Substitutions in a nanobody against an Alcaligenaceae histidine kinase

The target is a histidine kinase from Alcaligenaceae, possibly just one domain of it: MSNLTPLAALYQSVVQEELGLVARVDDDGDVLFRHPDLGTMFFSLSESDPEFMRLVYPSFVDANELGVTRLQLLEVVNAVNHGCKAVKLSVQAASGPTAGRVSASIESFVAAPDKLPAPELLRAIVARCVSAIRHSAGQVLKDALELSQGAAKPAK

The starting binder is a nanobody of 126 residues: QVQLVETGGGLVQPGGSLRLSCTASGFTGDPKALNWVRQAPGKGLEWLSGIFLSFGPTYYADSVKGRFTISRDNAKNTLYLQMNSLQPDDTAVYFCAKAGKDDGPHIFPVSYMAYWGQGTQVTVSS

Predicted starting complex, target first:
């Protein structure tokens, strides 16, 4: 049986109560859940840094799936990061010229140093954080697909 | 003691199939995700596939997409890699691997893998 820390229990309860989703704690103390539209997301948590919130939507798309080059994807990601609040998008490093998947995260201090976040604060923001990730991820998909389709568009 | 153990390697003819297994033990809870990585003779490490154990999804490198399938048997607590349409360049040692804590959102880069099995040899030859 895993030991349930107060930090992991807090985030698990917030996900289950506020989002209405099953949440599980893994061997690293992270809180995982499956969003019905986005898929797997998780809170990456550390007992040594309890005030820091990190919500992750990992590896949701790559350039090949969108019909663009890696450089085009990086330019889209940079533009969306510039134009959208709260969310950090990143393209993971690749060992070749065409690889790399995009992840989204929200990372912020949500309590005083060495303090657990107030449950009411987390409940007030968690759905907005998920919505922000959904928006930024959606904008990447939209803009990359338009770039791919616009490049193929007839000159007429 | 954290341990990943691969089994199921062997000799197979081109076009054949093989299923690898990985068991994970000694973790204080379920791992977040598990991965398959291979190393061909004289080559570097190549990430092949990954799965989130609790809720999915699965992920594949382009080189194996459509031929390899990662899956989990919850009843046996076992991770599988079904490999179809094998060719001589699939010859390698195949590893089960897990990223370490605090690797952020990028759980698939080989450089982030902190736990490795001993590997199982797959040889594809006529």
């Amino acid at each position: 049986m895993s030991n349930l820390t107060p930090l992991a229990a807090l985030y698990q309860s917030v996900v289950q109560e506020e989002l209405g989703l099953v949440a599980r704690v893994d061997d690293d103390g992270d809180v995982l859940f499956r969003h019905p539209d986005l898929g797997t997301m998780f809170f990456s948590l550390s007992e040594s840094d309890p005030e820091f919130m990190r919500l992750v939507y990992p590896s949701f798309v790559d350039a090949n799936e969108l019909g663009v080059t890696r450089l085009q994807l990086l330019e889209v990601v940079n533009a969306v990061n510039h134009g959208c609040k709260a969310v950090k998008l990143s393209v993971q490093a690749a060992s070749g010229p065409t690889a790399g998947r995009v992840s989204a995260s929200i990372e912020s201090f949500v309590a005083a140093p060495d303090k657990l976040p107030a449950p009411e604060l987390l409940r007030a923001i968690v759905a907005r954080c998920v919505s922000a990730i959904r928006h930024s991820a959606g904008q990447v998909l939209k803009d990359a697909l338009e770039l791919s389709q616009g490049a193929a568009k007839p000159a007429k | 003691q954290v341990q990943l153990v691969e089994t199921g390697g062997g000799l197979v003819q081109p076009g054949g199939s093989l299923r690898l297994s990985c068991t994970a033990s000694g973790f204080t809870g379920d791992p977040k995700a598990l991965n398959w990585v291979r190393q061909a003779p004289g080559k570097g490490l190549e990430w092949l596939s990954g799965i989130f154990l609790s809720f999915g999804p699965t992920y594949y490198a382009d080189s194996v997409k459509g031929r390899f399938t990662i899956s989990r048997d919850n009843a046996k607590n076992t991770l599988y890699l079904q490999m179809n349409s094998l060719q001589p360049d699939d010859t390698a040692v195949y590893f089960c691997a897990k990223a370490g804590k605090d690797d952020g959102p990028h759980i698939f880069p080989v450089s982030y893998m902190a736990y490795w099995g001993q590997g199982t040899q797959v040889t594809v030859s006529s």

The site lies mostly on the target's strands and neighbouring loops. The binder's CDR1 faces an acidic stretch, target D26, D27, D28 and D30. CDR2 lies across target L32, R34, T40 and P58, while CDR3 reaches from the acidic stretch to target Q92 and S103. Numbering runs sequentially along each chain and follows no antibody scheme. Every structure and every effect on binding here is computed, not measured.

Step 1. Would D30R and K32N, both in CDR1, tighten or loosen the grip on the target? Result: Loosen it greatly, the prediction says. In the starting design, binder D30 hydrogen bonds to target D27, backbone to backbone. Binder K32 lies against target L32 and F42 and forms salt bridges with target D26 and D30. The variant has no reliable pose. Losing a positive charge beside those acids is a plausible cause, but neither substitution is tested alone.

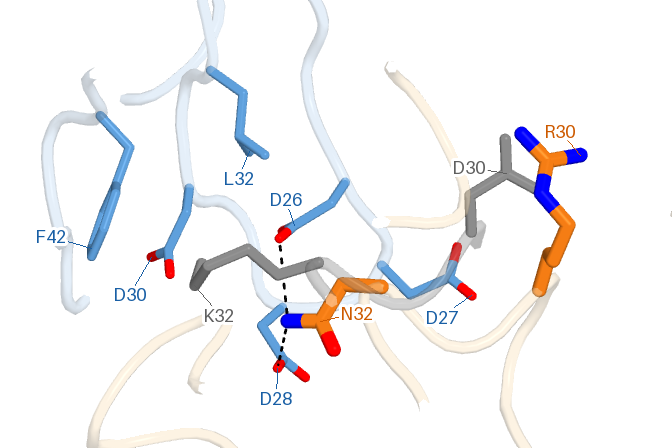
D30R and K32N near target D26, D27, D30, L32 and F42, with old side chains gray, new ones orange and target residues blue. Only one of the repeated predictions is pictured each time, with dashes for its possible hydrogen bonds; some don't hold up in repeat predictions, and the text doesn't count them.

Step 2. How does D30S affect the binder's recognition of the target? Result: Predicted recognition suffers badly. The serine variant cannot be placed with confidence. Since the aspartate touches target D27 through its backbone, which serine also has, the contacts do not explain the loss.

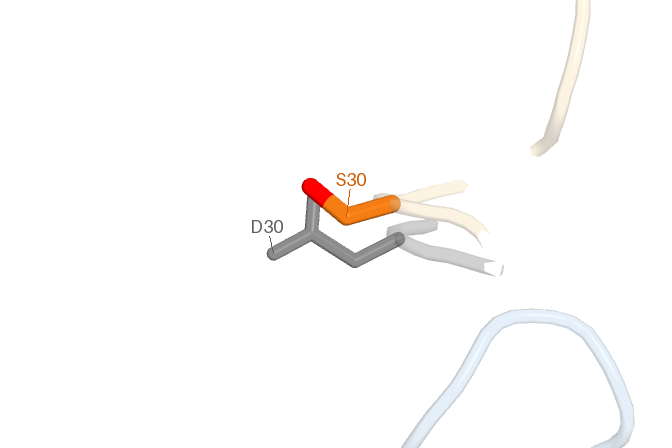
D30S, with the variant laid onto the earlier design's pose.

Step 3. Is P31Y, next along CDR1, predicted to improve on the running best? Result: No, it falls far behind. The proline only grazes target D26 and D27, yet with tyrosine no convincing pose emerges. Proline restricts the backbone, so its job may be to shape the loop.

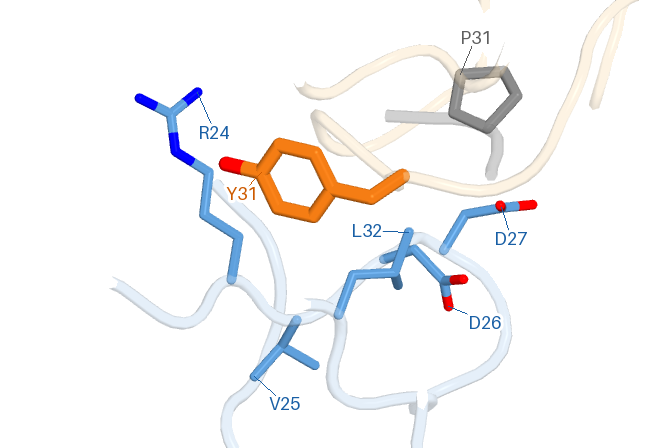
P31Y laid onto the earlier design's pose, near target R24, V25, D26, D27 and L32.

Step 4. Would P31I strengthen or weaken the hold? Result: Weaken it sharply, as modelled. Isoleucine replaces the same light touch on target D26 and D27, and placement is again uncertain. When an aromatic and an aliphatic replacement both fare so poorly, we can suspect that the proline ring itself matters.

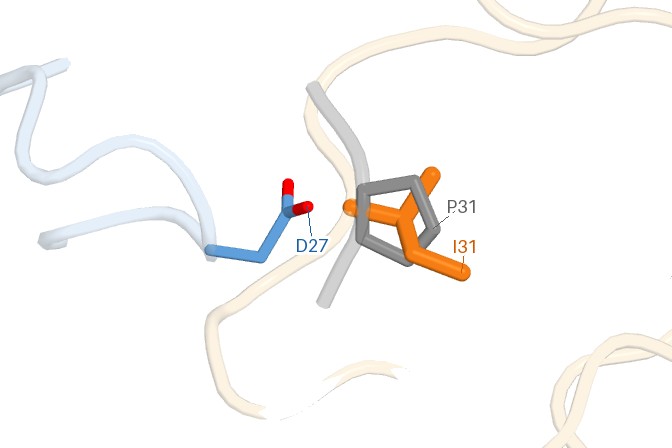
P31I laid onto the earlier design's pose, beside target D27.

Step 5. What does T28H, also in CDR1, do to recognition? Result: Computed recognition drops steeply. Binder T28 hydrogen bonds to the backbone of target D27, whereas the histidine variant has no trustworthy pose. A bulky ring may be unable to stand in for threonine's short-reaching hydroxyl.

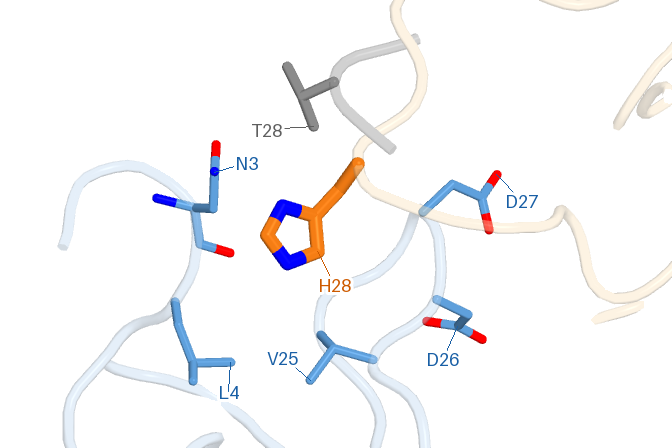
T28H near target N3, L4, V25, D26 and D27.

Step 6. Should we expect H106W, in CDR3, to beat the running best? Result: No, it ranks lower. Histidine hydrogen bonds to target S90 and rests against target Q92, while tryptophan lies against target F42 and V56 instead. The new hydrophobic contact apparently does not repay what is given up.

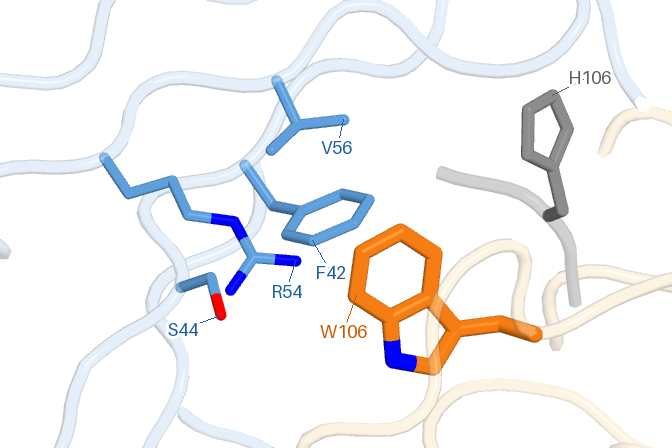
H106W near target F42, S44, R54 and V56, with the old binder laid onto the new pose.

Step 7. Would F52I, in CDR2, tighten or loosen the grip? Result: The predicted grip is far looser. Phenylalanine sits against target T40 and P58, and with isoleucine the binder finds no dependable position. Both are hydrophobic, so the broad, flat ring is probably what suits this surface.

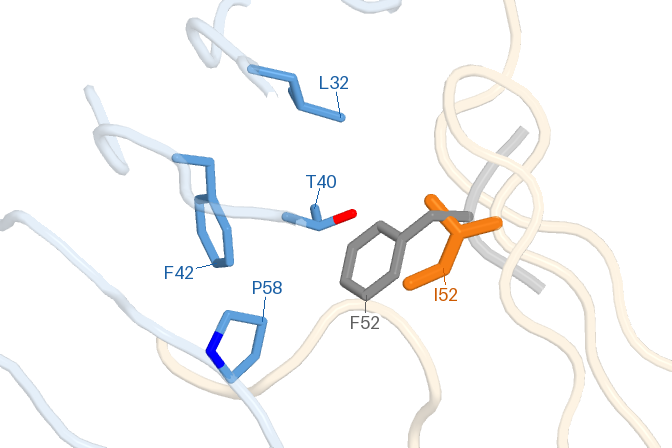
F52I among target L32, T40, F42 and P58.

Step 8. How does recognition respond to P57D in CDR2? Result: It is predicted to improve greatly, and this variant becomes the running best. Proline only brushes target T40. Aspartate hydrogen bonds to that residue's side chain and backbone and forms a salt bridge with target R34, so a carboxylate seems well matched to both neighbours. In the framework, binder D62 now touches target N64, and binder K65 pairs with target E65. Binder G56 loses its hydrogen bond to target T40, and binder Y59 its contact with target R101.

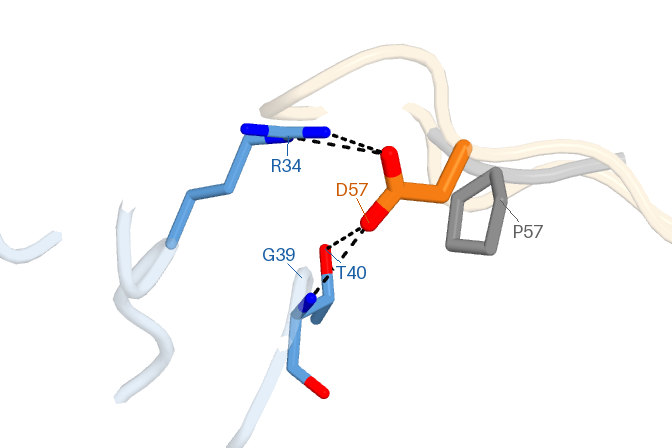
P57D beside target R34, G39 and T40.

Step 9. Is D57I predicted to be an improvement on this running best? Result: No, a large setback. Isoleucine's side chain can supply neither the salt bridge to target R34 nor the hydrogen bonds to target T40, which likely explains why the variant lacks a reliable pose.

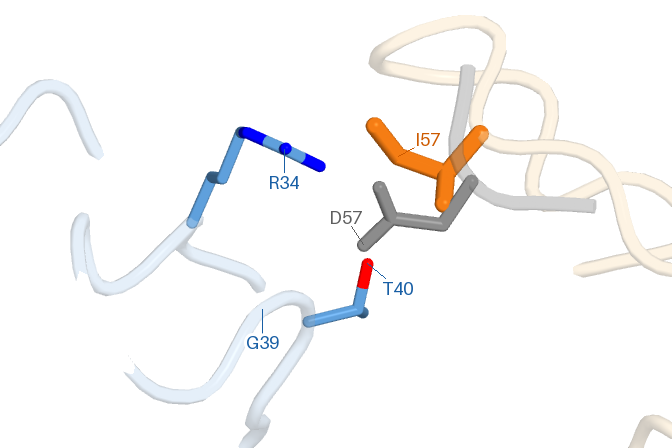
D57I beside target R34, G39 and T40.

Step 10. Would D103S with H106Y, both in CDR3, firm up or relax the grip? Result: Likely neither, by the prediction, so the running best stays. Binder D103 has a salt bridge and a backbone hydrogen bond to target R54, while serine makes no lasting contact. Tyrosine still rests on target Q92 but lacks histidine's hydrogen bonds to target S90 and S103. Binder K98 and K101 lose salt bridges to target D27 and D30, but binder T28 and G29 gain hydrogen bonds to target D27. The gains and losses may roughly cancel.

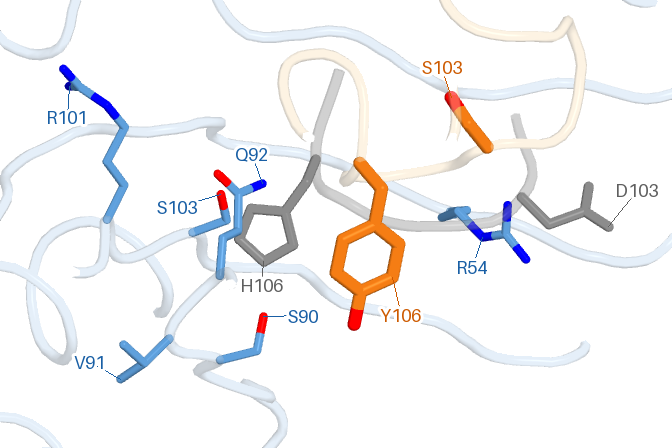
D103S and H106Y near target R54, S90, Q92 and S103.

Step 11. What happens to recognition with K32D and D57N together? Result: In the model it suffers severely, and no credible pose remains. K32D puts an acid where lysine pairs with target D26 and D30, and D57N removes the charge that pairs with target R34. Either substitution could be responsible.

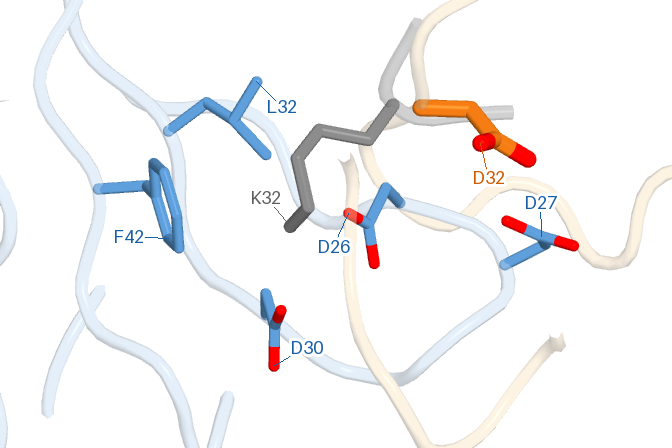
K32D laid onto the earlier design's pose, near target D26, D27, D30, L32 and F42.

Step 12. Is D30I, back in CDR1, expected to outdo the running best? Result: Yes, it is an improvement and is carried forward. Isoleucine keeps the same backbone hydrogen bond with target D27, so the contacts offer no explanation. Removing a negative charge near the acidic stretch might help, but serine also removes it and fares badly in step 2. Isoleucine's branched shape may suit the loop, or binder D57, absent in that earlier step, may make the design more tolerant.

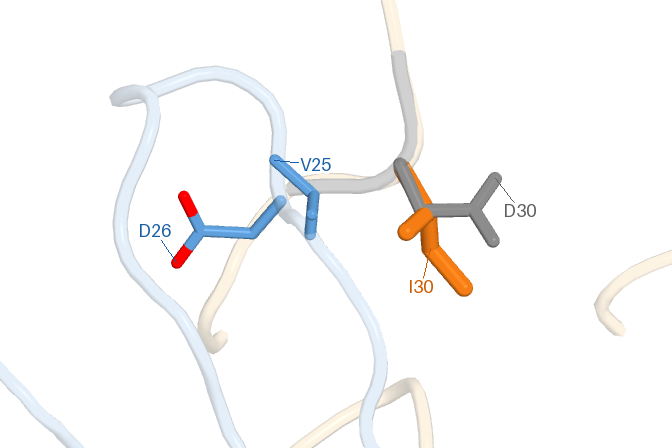
D30I near target V25 and D26.

Step 13. Would D103S with P109D, both in CDR3, tighten or loosen the grip? Result: Tighten it, as computed, and both join the running best. Aspartate keeps proline's contact with target Q92 and adds a hydrogen bond to it, a natural pairing for a carboxylate and an amide. Serine again gives up target R54, and binder K101 loses its salt bridge to target D30, while binder T28 and G29 gain hydrogen bonds to target D27. Those shifts also appear in step 10, so they may follow from D103S, but we cannot credit the improvement to either substitution alone.

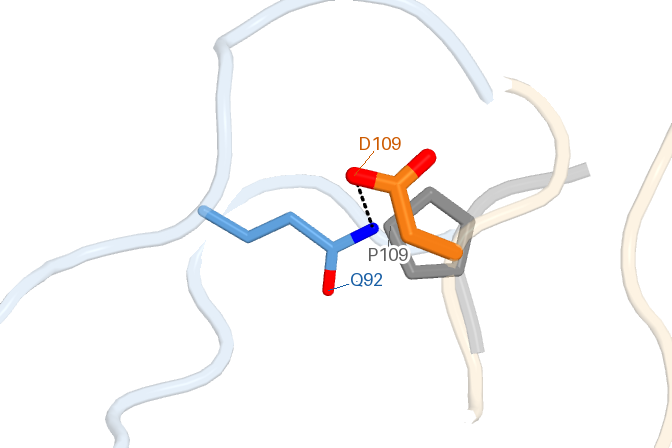
P109D beside target Q92.

Step 14. How does G29L, in CDR1, bear on recognition? Result: Predicted recognition looks essentially the same, and glycine stays. Leucine preserves the backbone hydrogen bond to target D27 and also leans on target V25, D26 and D27. There seems to be room for a side chain, but little reward for a hydrophobic one on this largely acidic surface.

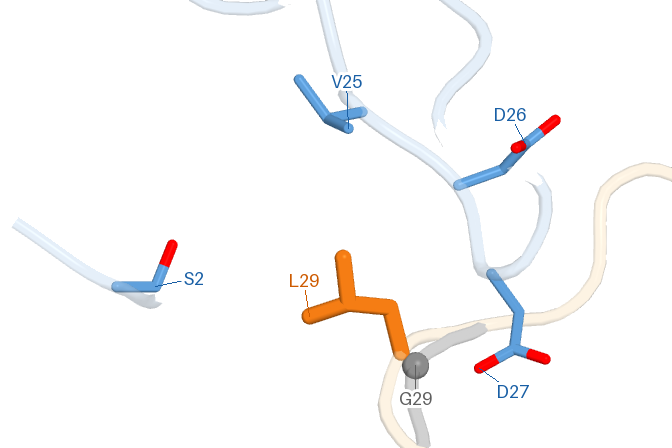
G29L near target S2, V25, D26 and D27.

Step 15. Is the variant with K32E and D57R predicted to surpass the running best? Result: No, it ranks far lower. It cannot be placed reliably, and both substitutions reverse a charge used in salt bridges. In the old pose, glutamate would face target D26 and D30, and arginine would face target R34. Repulsion is a reasonable inference, though we cannot divide the blame.

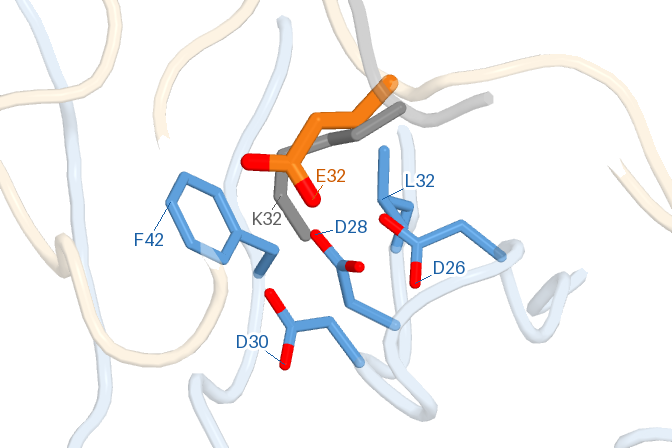
K32E near target D26, D28, D30, L32 and F42.

Step 16. Would F55M in CDR2 with P105A in CDR3 strengthen or weaken the hold? Result: Probably neither, the model suggests, so the running best is unchanged. Methionine covers target R24, L32, F33 and R34 as phenylalanine does, and also reaches target T40. Proline rests on target S103, which alanine only skims, along with target V56 and P58. A flexible hydrophobic chain may replace the ring adequately, although the two substitutions could be offsetting each other.

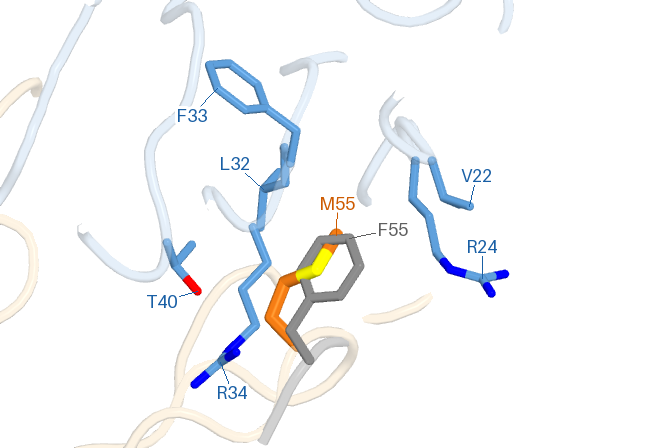
F55M among target V22, R24, L32, F33, R34 and T40.

The best design overall comes from step 13 and carries D30I, P57D, D103S and P109D. It ranks far above the start, with a confidently predicted interface. Its sequence is: QVQLVETGGGLVQPGGSLRLSCTASGFTGIPKALNWVRQAPGKGLEWLSGIFLSFGDTYYADSVKGRFTISRDNAKNTLYLQMNSLQPDDTAVYFCAKAGKDSGPHIFDVSYMAYWGQGTQVTVSS

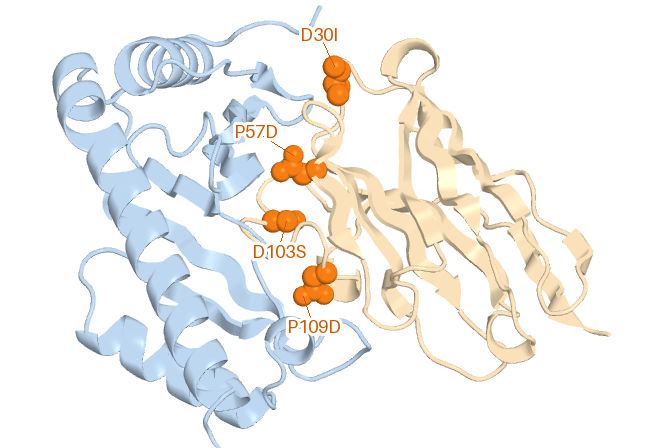
The whole final complex, with the target pale blue, the binder pale orange and side chains that differ from the start as orange spheres.

So what does this target want from a binder? The predictions favor charges matched to their local surroundings. The clearest case is aspartate at binder position 57, facing target R34 and T40. They also appear to favor lysine at binder position 32, facing target D26 and D30, although that lysine is never changed alone.

Along the acidic stretch, they favor a CDR1 with T28, I30 and P31 that offers its backbone to target D27. In CDR2 they favor the aromatic ring of binder F52 over target T40 and P58, while binder position 55 seems to accept phenylalanine or methionine. In CDR3 they favor serine at 103 together with aspartate at 109, the latter hydrogen bonding to target Q92.

The predictions count against proline or isoleucine at binder position 57, reversing the charges at 32 and 57 together, and replacing binder P31. They also disfavor histidine at 28, serine at 30, isoleucine at 52 and tryptophan at 106, at least in the starting binder. Added hydrophobic contact, as with leucine at binder position 29, does not by itself promise better predicted binding.